The binder covers a patch of a Burkholderiaceae lysozyme where short stretches of helix meet adjoining loop and strand residues. This surface combines small polar side chains, an exposed tryptophan and other nonpolar groups, and positive charges at its edges. All structures and binding outcomes described here are computed, and none has been measured.

Target sequence: MAVNNLIASQSCVDRIKATEELRLVGYLCPAGVPTDGWGHTGPEVRVGRQITLATAQANFDGDLYRKAEQPILNSVKVPLNQNQFDALVSLVFNIGAGNFASSTLLQKLNNRDYAGAAGQFLVWNKVRDPHTKQLVVSNGLSARRAAEKATFETAVA

Starting binder, 63 residues: MKELYIFKEFLEEFIKFLKKLKKFIWKYTPDNDEIDEAIDQLIFLLNEMLDEVEEMIEPIESQ

Backbone model:
């Protein structure tokens, strides 16, 4: 039984979209995956095919729900305010539901350790260097995690 | 090939094992952030490796 009944705020949506370039013509991402819209992939995506803005928006809404909102609603068993939910949506959209589901962040959160959970945003700041295969800190992810933590800690008015 | 599928399965099973290990750690030695975070990082790396293996398999299956 879900404890929370929330959706990402428009400001959260706008911030996530700002991290993605909108592309209405399908292209290959650096990993070689056909992509369009705001980072949308799927079996229907075709390189060179133009989609409408309305389609890109619908795909983004579905992706946001499936990749972030639904996993959070299903796995978080403690009350969240809107800022906490938005911060989690932004994080989970980036790191993926699988990493979130097993995370120390979720464990602390479900033990009502909101302060400990907030600190756990900061640990998700690494990428695997494609050349060295080592985990390296990403300055961009570090900045994003700090902003998400600040959002998580912001009291609702 | 068969070796790639075996490797993929091995990675998947190891990730499942690590998730189980976290449950035991949380139950018996709670508040051990260092090992919990180390396991989170390892699962992240294994998922990255799993993605790489899946990309190797996907082109083969599409032919």

The binder faces the target with two helices, the second making most of the contacts. Each variant carries replacements in the binder and is compared with the reference, the best design up to that point.

## Variant 1: D40N+E48Y

D40N+E48Y is predicted to be severely damaging, and no reliable complex emerges. In the reference, binder Asp40 lies against target Ser103 and Trp124 and hydrogen-bonds to both the backbone and side chain of Thr104. Binder Glu48 only grazes target Arg128. Disturbing the richer Asp40 network is the likelier cause, although the pair does not separate the two effects.

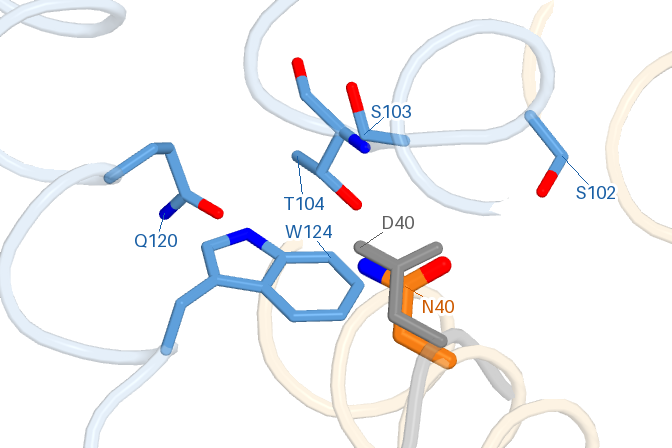
D40N laid onto the earlier design's pose near target Ser103, Thr104 and Trp124, with the old side chain gray, the new one orange and target residues blue. Throughout, dashed lines are the polar contacts of just the one model drawn; the discussion ignores those that don't recur across predictions.

## Variant 2: E37Y

E37Y gives a far poorer predicted binder. Binder Glu37, in the second helix, hydrogen-bonds to target Gln120 and rests against Val123. With tyrosine, the binding mode becomes uncertain, perhaps because a bulky ring cannot reproduce the fit of the flexible carboxylate.

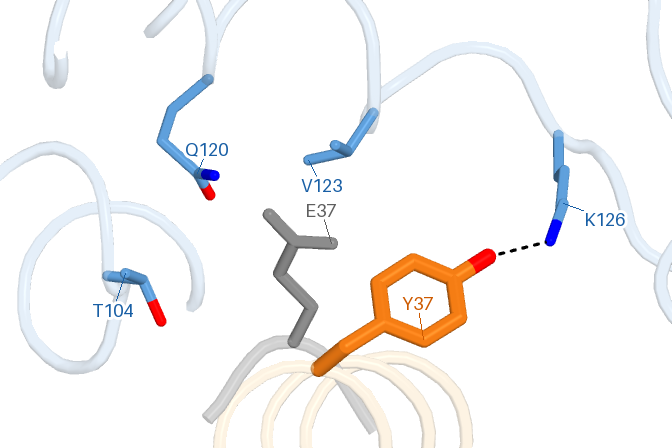
E37Y beside target Gln120 and Val123.

## Variant 3: D36S

D36S is computed to be favorable. Binder Asp36, in the second helix, touches target Thr104 without a hydrogen bond, whereas serine forms one. A small hydroxyl, able to donate or accept, appears to suit this threonine better than a charged group. The variant becomes the reference.

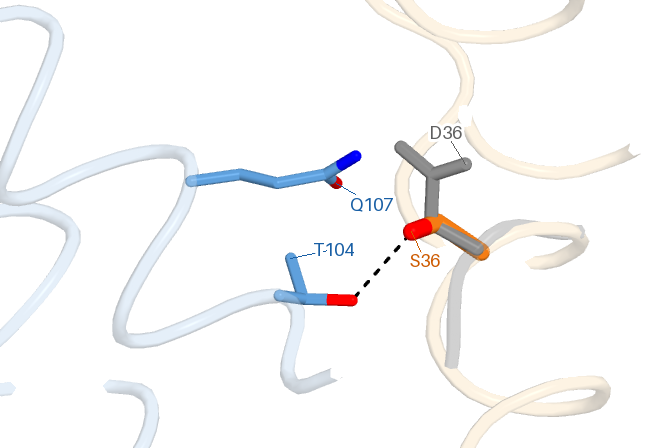
D36S with target Thr104 and Gln107.

## Variant 4: D40N

D40N alone is computed to be strongly unfavorable, with no dependable placement on the target. Asparagine keeps the size of aspartate but loses the charge and exchanges one accepting oxygen for a donor group. The hydrogen bonds to target Thr104 therefore probably need the carboxylate. This replacement is sufficient to account for the result of variant 1.

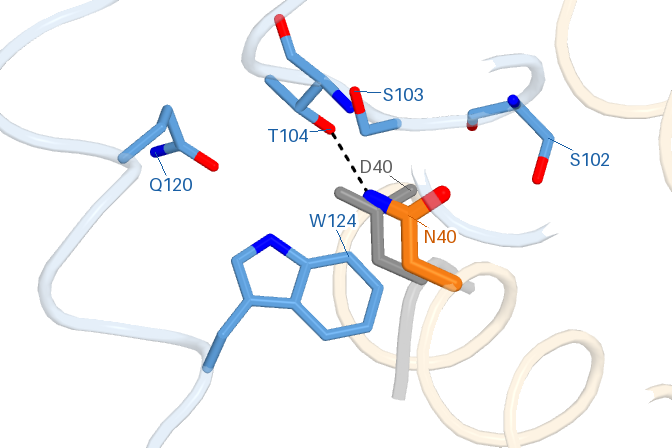
D40N near target Ser103, Thr104 and Trp124.

## Variant 5: E37G+L45S

E37G+L45S is predicted to be highly damaging and leaves the complex poorly defined. Glycine removes the side chain that bonds to target Gln120 and tends to destabilize helices. Serine removes the nonpolar bulk that binder Leu45 sets against target Arg128 and Leu135. Either loss could be responsible.

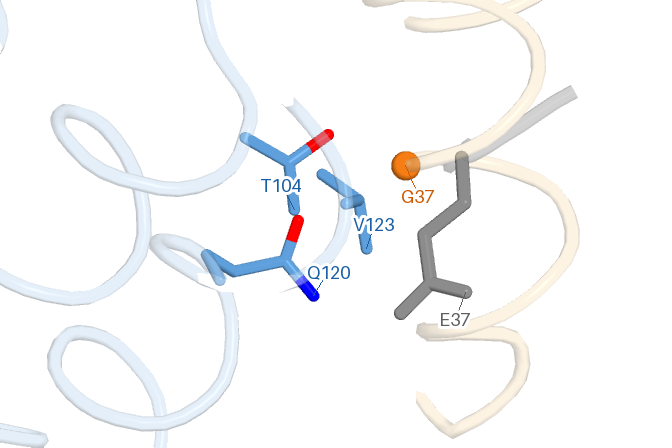
E37G near target Gln120 and Val123.

## Variant 6: D33N+F44N

With D33N+F44N, the design is a much poorer predicted binder and has no trustworthy bound arrangement. Binder Asp33 forms a salt bridge with target Lys108, while binder Phe44 lies against target Asn99, Trp124 and Leu135. Asparagine supplies neither the charge nor the broad aromatic face, and the share of each loss is unresolved.

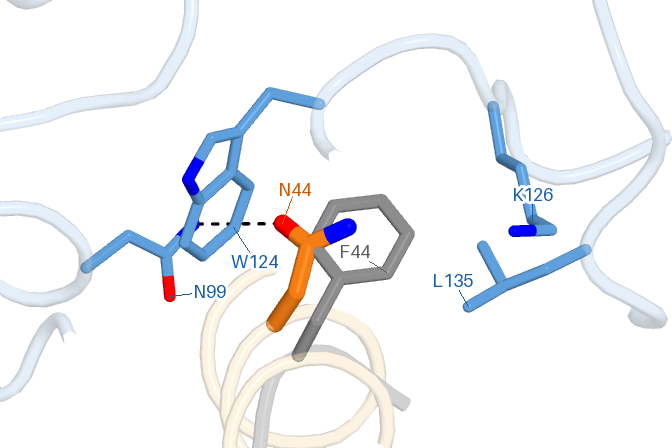
F44N among target Asn99, Trp124 and Leu135.

## Variant 7: D40L+I43H

D40L+I43H is computed to be very unfavorable, and the binder cannot be placed with confidence. Leucine has no side-chain group to bond with target Thr104, consistent with a need for aspartate here. Binder Ile43 only brushes target Asn99 and Ser102, and the effect of histidine is not isolated.

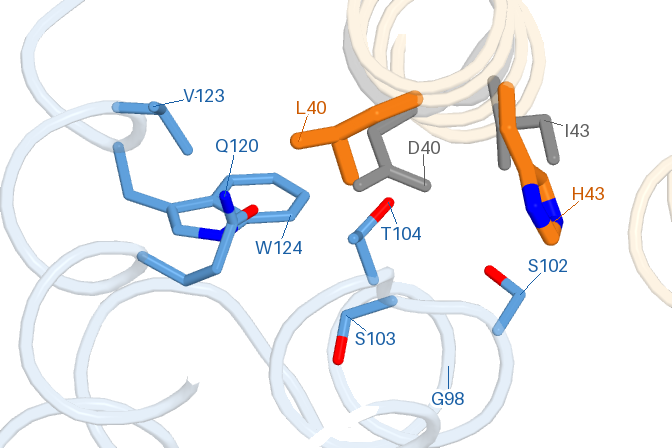
D40L+I43H laid onto the earlier design's pose near target Ser102, Thr104 and Trp124.

## Variant 8: D33E+E52D

D33E+E52D is a poorer predicted binder, although both charges are conserved. Binder Glu33 keeps the salt bridge to target Lys108 and adds a hydrogen bond to Gln120. At the far end of the second helix, Glu52 pairs with target Arg128 and Lys133, but the shorter aspartate reaches only Arg128. The lost bridge may contribute, though the longer side chain at binder position 33 could also carry a cost.

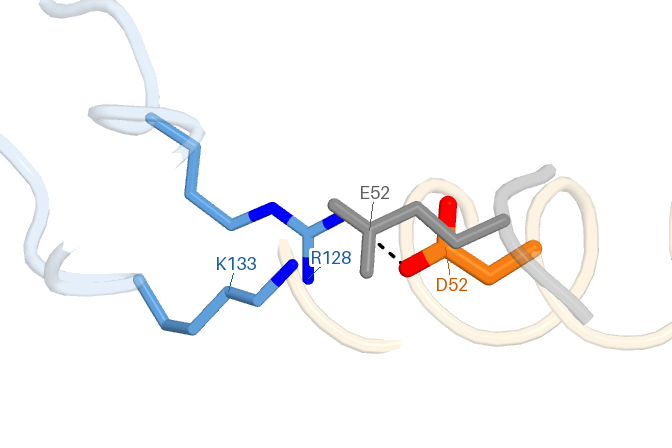
E52D with target Arg128 and Lys133.

## Variant 9: E37G+E55D

E37G+E55D is predicted to be severely damaging, yielding no credible docked structure. Binder Glu55 has no persistent target contact, so suspicion falls on the loss of Glu37 and its bond to target Gln120. That reading agrees with variants 2 and 5.

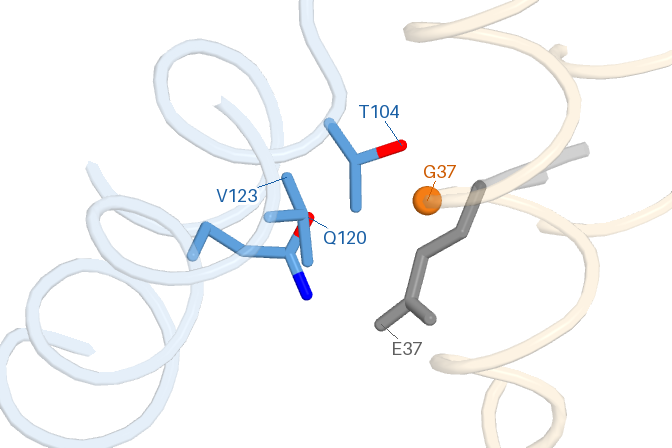
E37G with target Thr104, Gln120 and Val123.

## Variant 10: D40S+L45I

D40S+L45I gives a far poorer predicted binder whose position on the target is uncertain. Serine is polar but short and neutral, so it probably cannot sustain the bonds of binder Asp40 to target Thr104. The different branching of isoleucine might also disturb the fit against target Arg128 and Leu135.

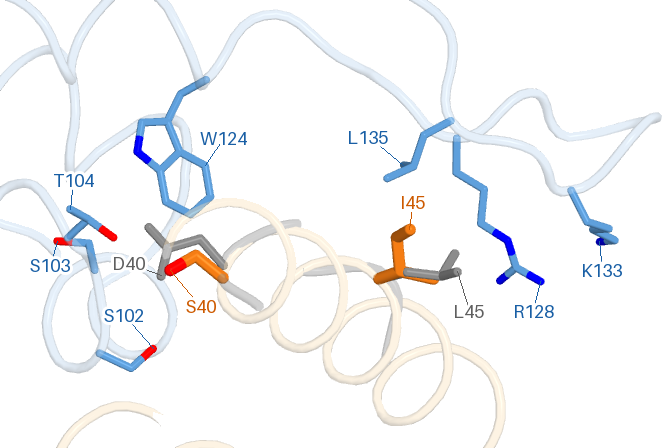
D40S+L45I laid onto the earlier design's pose near target Thr104, Trp124, Arg128 and Leu135.

## Variant 11: Q41M+E48S

Q41M+E48S is predicted to be advantageous. Binder Gln41 touches target Lys126, whereas methionine settles against Val123 and Trp124, a suitable setting for a flexible nonpolar chain. Binder Ser48 turns the marginal contact of glutamate with target Arg128 into a hydrogen bond. Either or both may supply the gain, and both enter the reference.

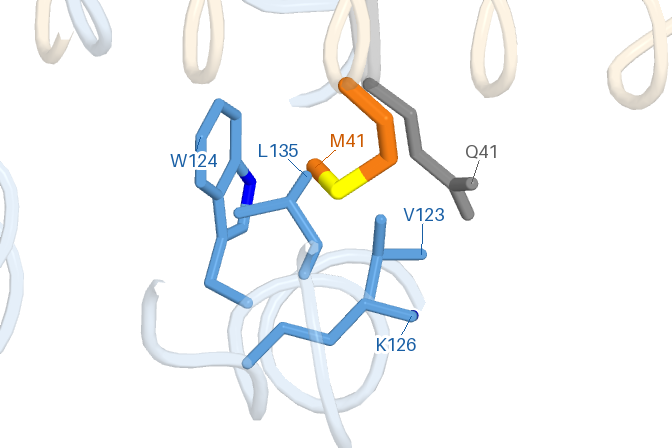
Q41M with target Val123, Trp124 and Lys126.

## Variant 12: K19L+W26T

K19L+W26T, in the first helix, is predicted to be tolerated, with no clear change. Binder Leu19 contacts target Ser102 as lysine does. Binder Thr26 gives up the tryptophan's contacts with target Lys108 and Asn111 but hydrogen-bonds to Gln107. Target Thr104 gains a closer contact with binder Lys22 and loses its bond to Ser36. These shifts may offset each other, and the reference stands.

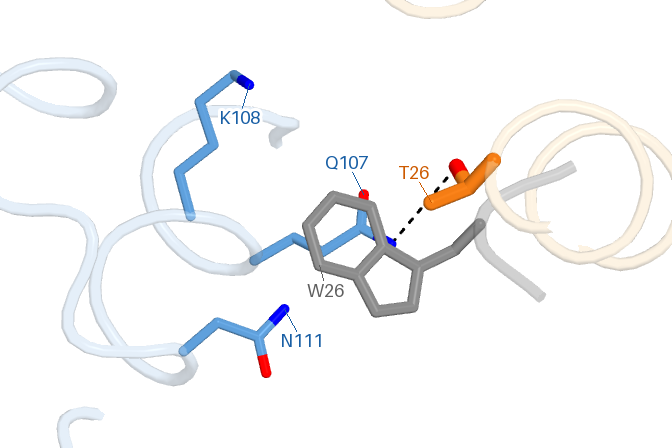
W26T near target Gln107, Lys108 and Asn111.

## Variant 13: E13I+K22L

E13I+K22L is computed to be favorable. Binder position 13, in the first helix, has no lasting target contact in either form. Binder Lys22 hydrogen-bonds to target Thr104 and the Ser102 backbone, while leucine only skims those residues. Meanwhile, binder Trp26 leaves target Lys108 and Asn111, contacts Ser103 and Thr104, and hydrogen-bonds to the latter. Better seating of the tryptophan may explain the gain, though neither replacement is isolated. Both are carried forward.

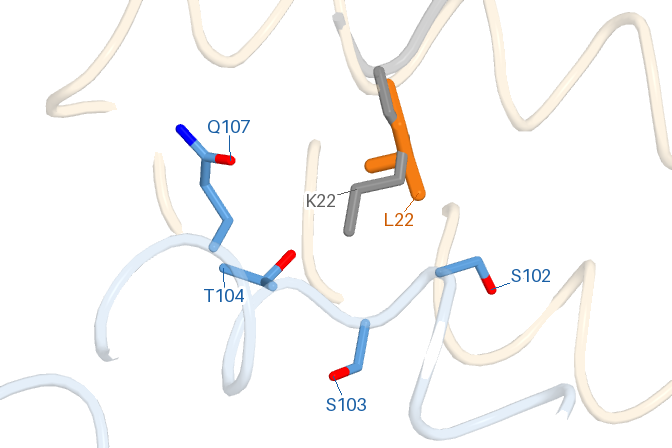
K22L near target Ser102, Ser103 and Thr104.

## Variant 14: A38K+M56E

A38K+M56E is computed to be essentially neutral. Neither of these second-helix positions makes a sustained target contact before or after, which probably explains why the new charges matter little. The reference is unchanged.

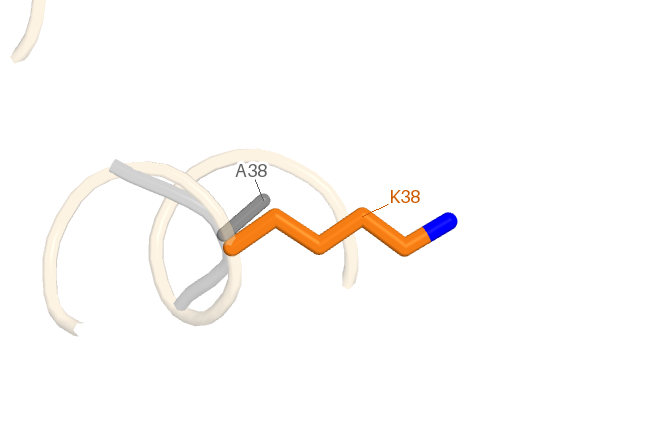
A38K, with no target residue close enough to be drawn.

## Variant 15: W26H+M49D

With W26H+M49D, predicted binding stays about the same. Binder His26 retains the hydrogen bond to target Thr104 and the contact with Gln107, but loses Ser103. Binder Asp49 converts the methionine's contact with target Arg128 into a salt bridge, while binder Ser48 loses its bond to that arginine. One polar partner seems to substitute for another, and the pair is not retained.

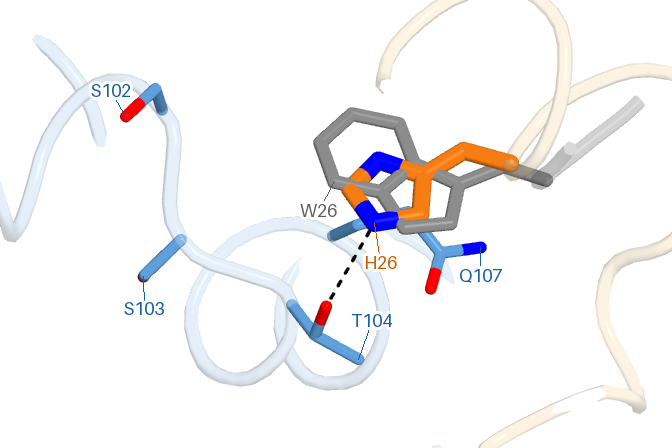
W26H with target Ser103, Thr104 and Gln107.

## Variant 16: E52S+E55I

E52S+E55I is predicted to be tolerated, without a net gain. Binder Ser52 gives up the salt bridges to target Arg128 and Lys133, and the bond from binder Ser48 to Arg128 also disappears. Binder Ile55 makes a nonpolar contact with target Val33, which glutamate hardly reaches. This may compensate, but it also cautions against attributing variant 8 solely to a lost bridge. The reference remains in place.

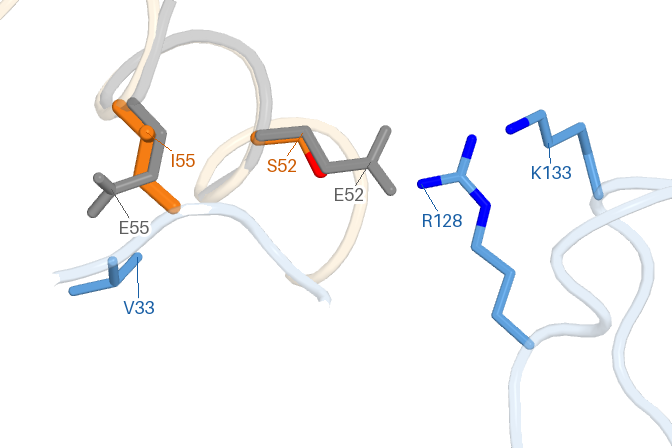
E52S+E55I with target Val33, Arg128 and Lys133.

## The resulting design

The best design is variant 13, which carries E13I+K22L+D36S+Q41M+E48S. It is a far better predicted binder than the starting design, and its interface is modelled with confidence.

Final binder: MKELYIFKEFLEIFIKFLKKLLKFIWKYTPDNDEISEAIDMLIFLLNSMLDEVEEMIEPIESQ

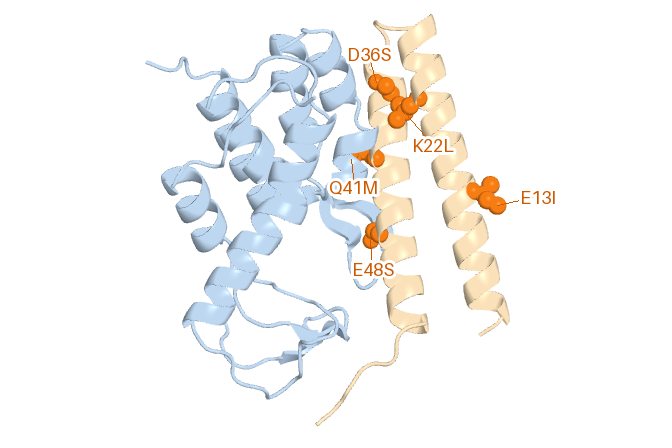
The whole final complex, with the target pale blue, the binder pale orange and side chains that differ from the start as orange spheres.

## What the predictions favor

The predictions most clearly favor aspartate at binder position 40, bonded to target Thr104, and glutamate at 37, bonded to target Gln120. Every replacement tried at either is best avoided, even the conservative D40N. A small hydroxyl at binder position 36 gives Thr104 a further partner.

Nonpolar binder residues Met41, Phe44 and Leu45 cover target Val123, Trp124 and Leu135. Small polar residues at 44 and 45 look risky, although that evidence comes only from paired replacements.

At the edges, the favored design sets Asp33 against target Lys108, Ser48 against Arg128, and Glu52 against Arg128 and Lys133. Exchanging the lengths of those two acids is unfavorable in the model, yet Glu52 can give way to serine when Ile55 accompanies it. The first helix is more permissive: Leu22 and Trp26 are present in the best design, but smaller hydrogen-bonding residues at 26 are tolerated in the pairs tested.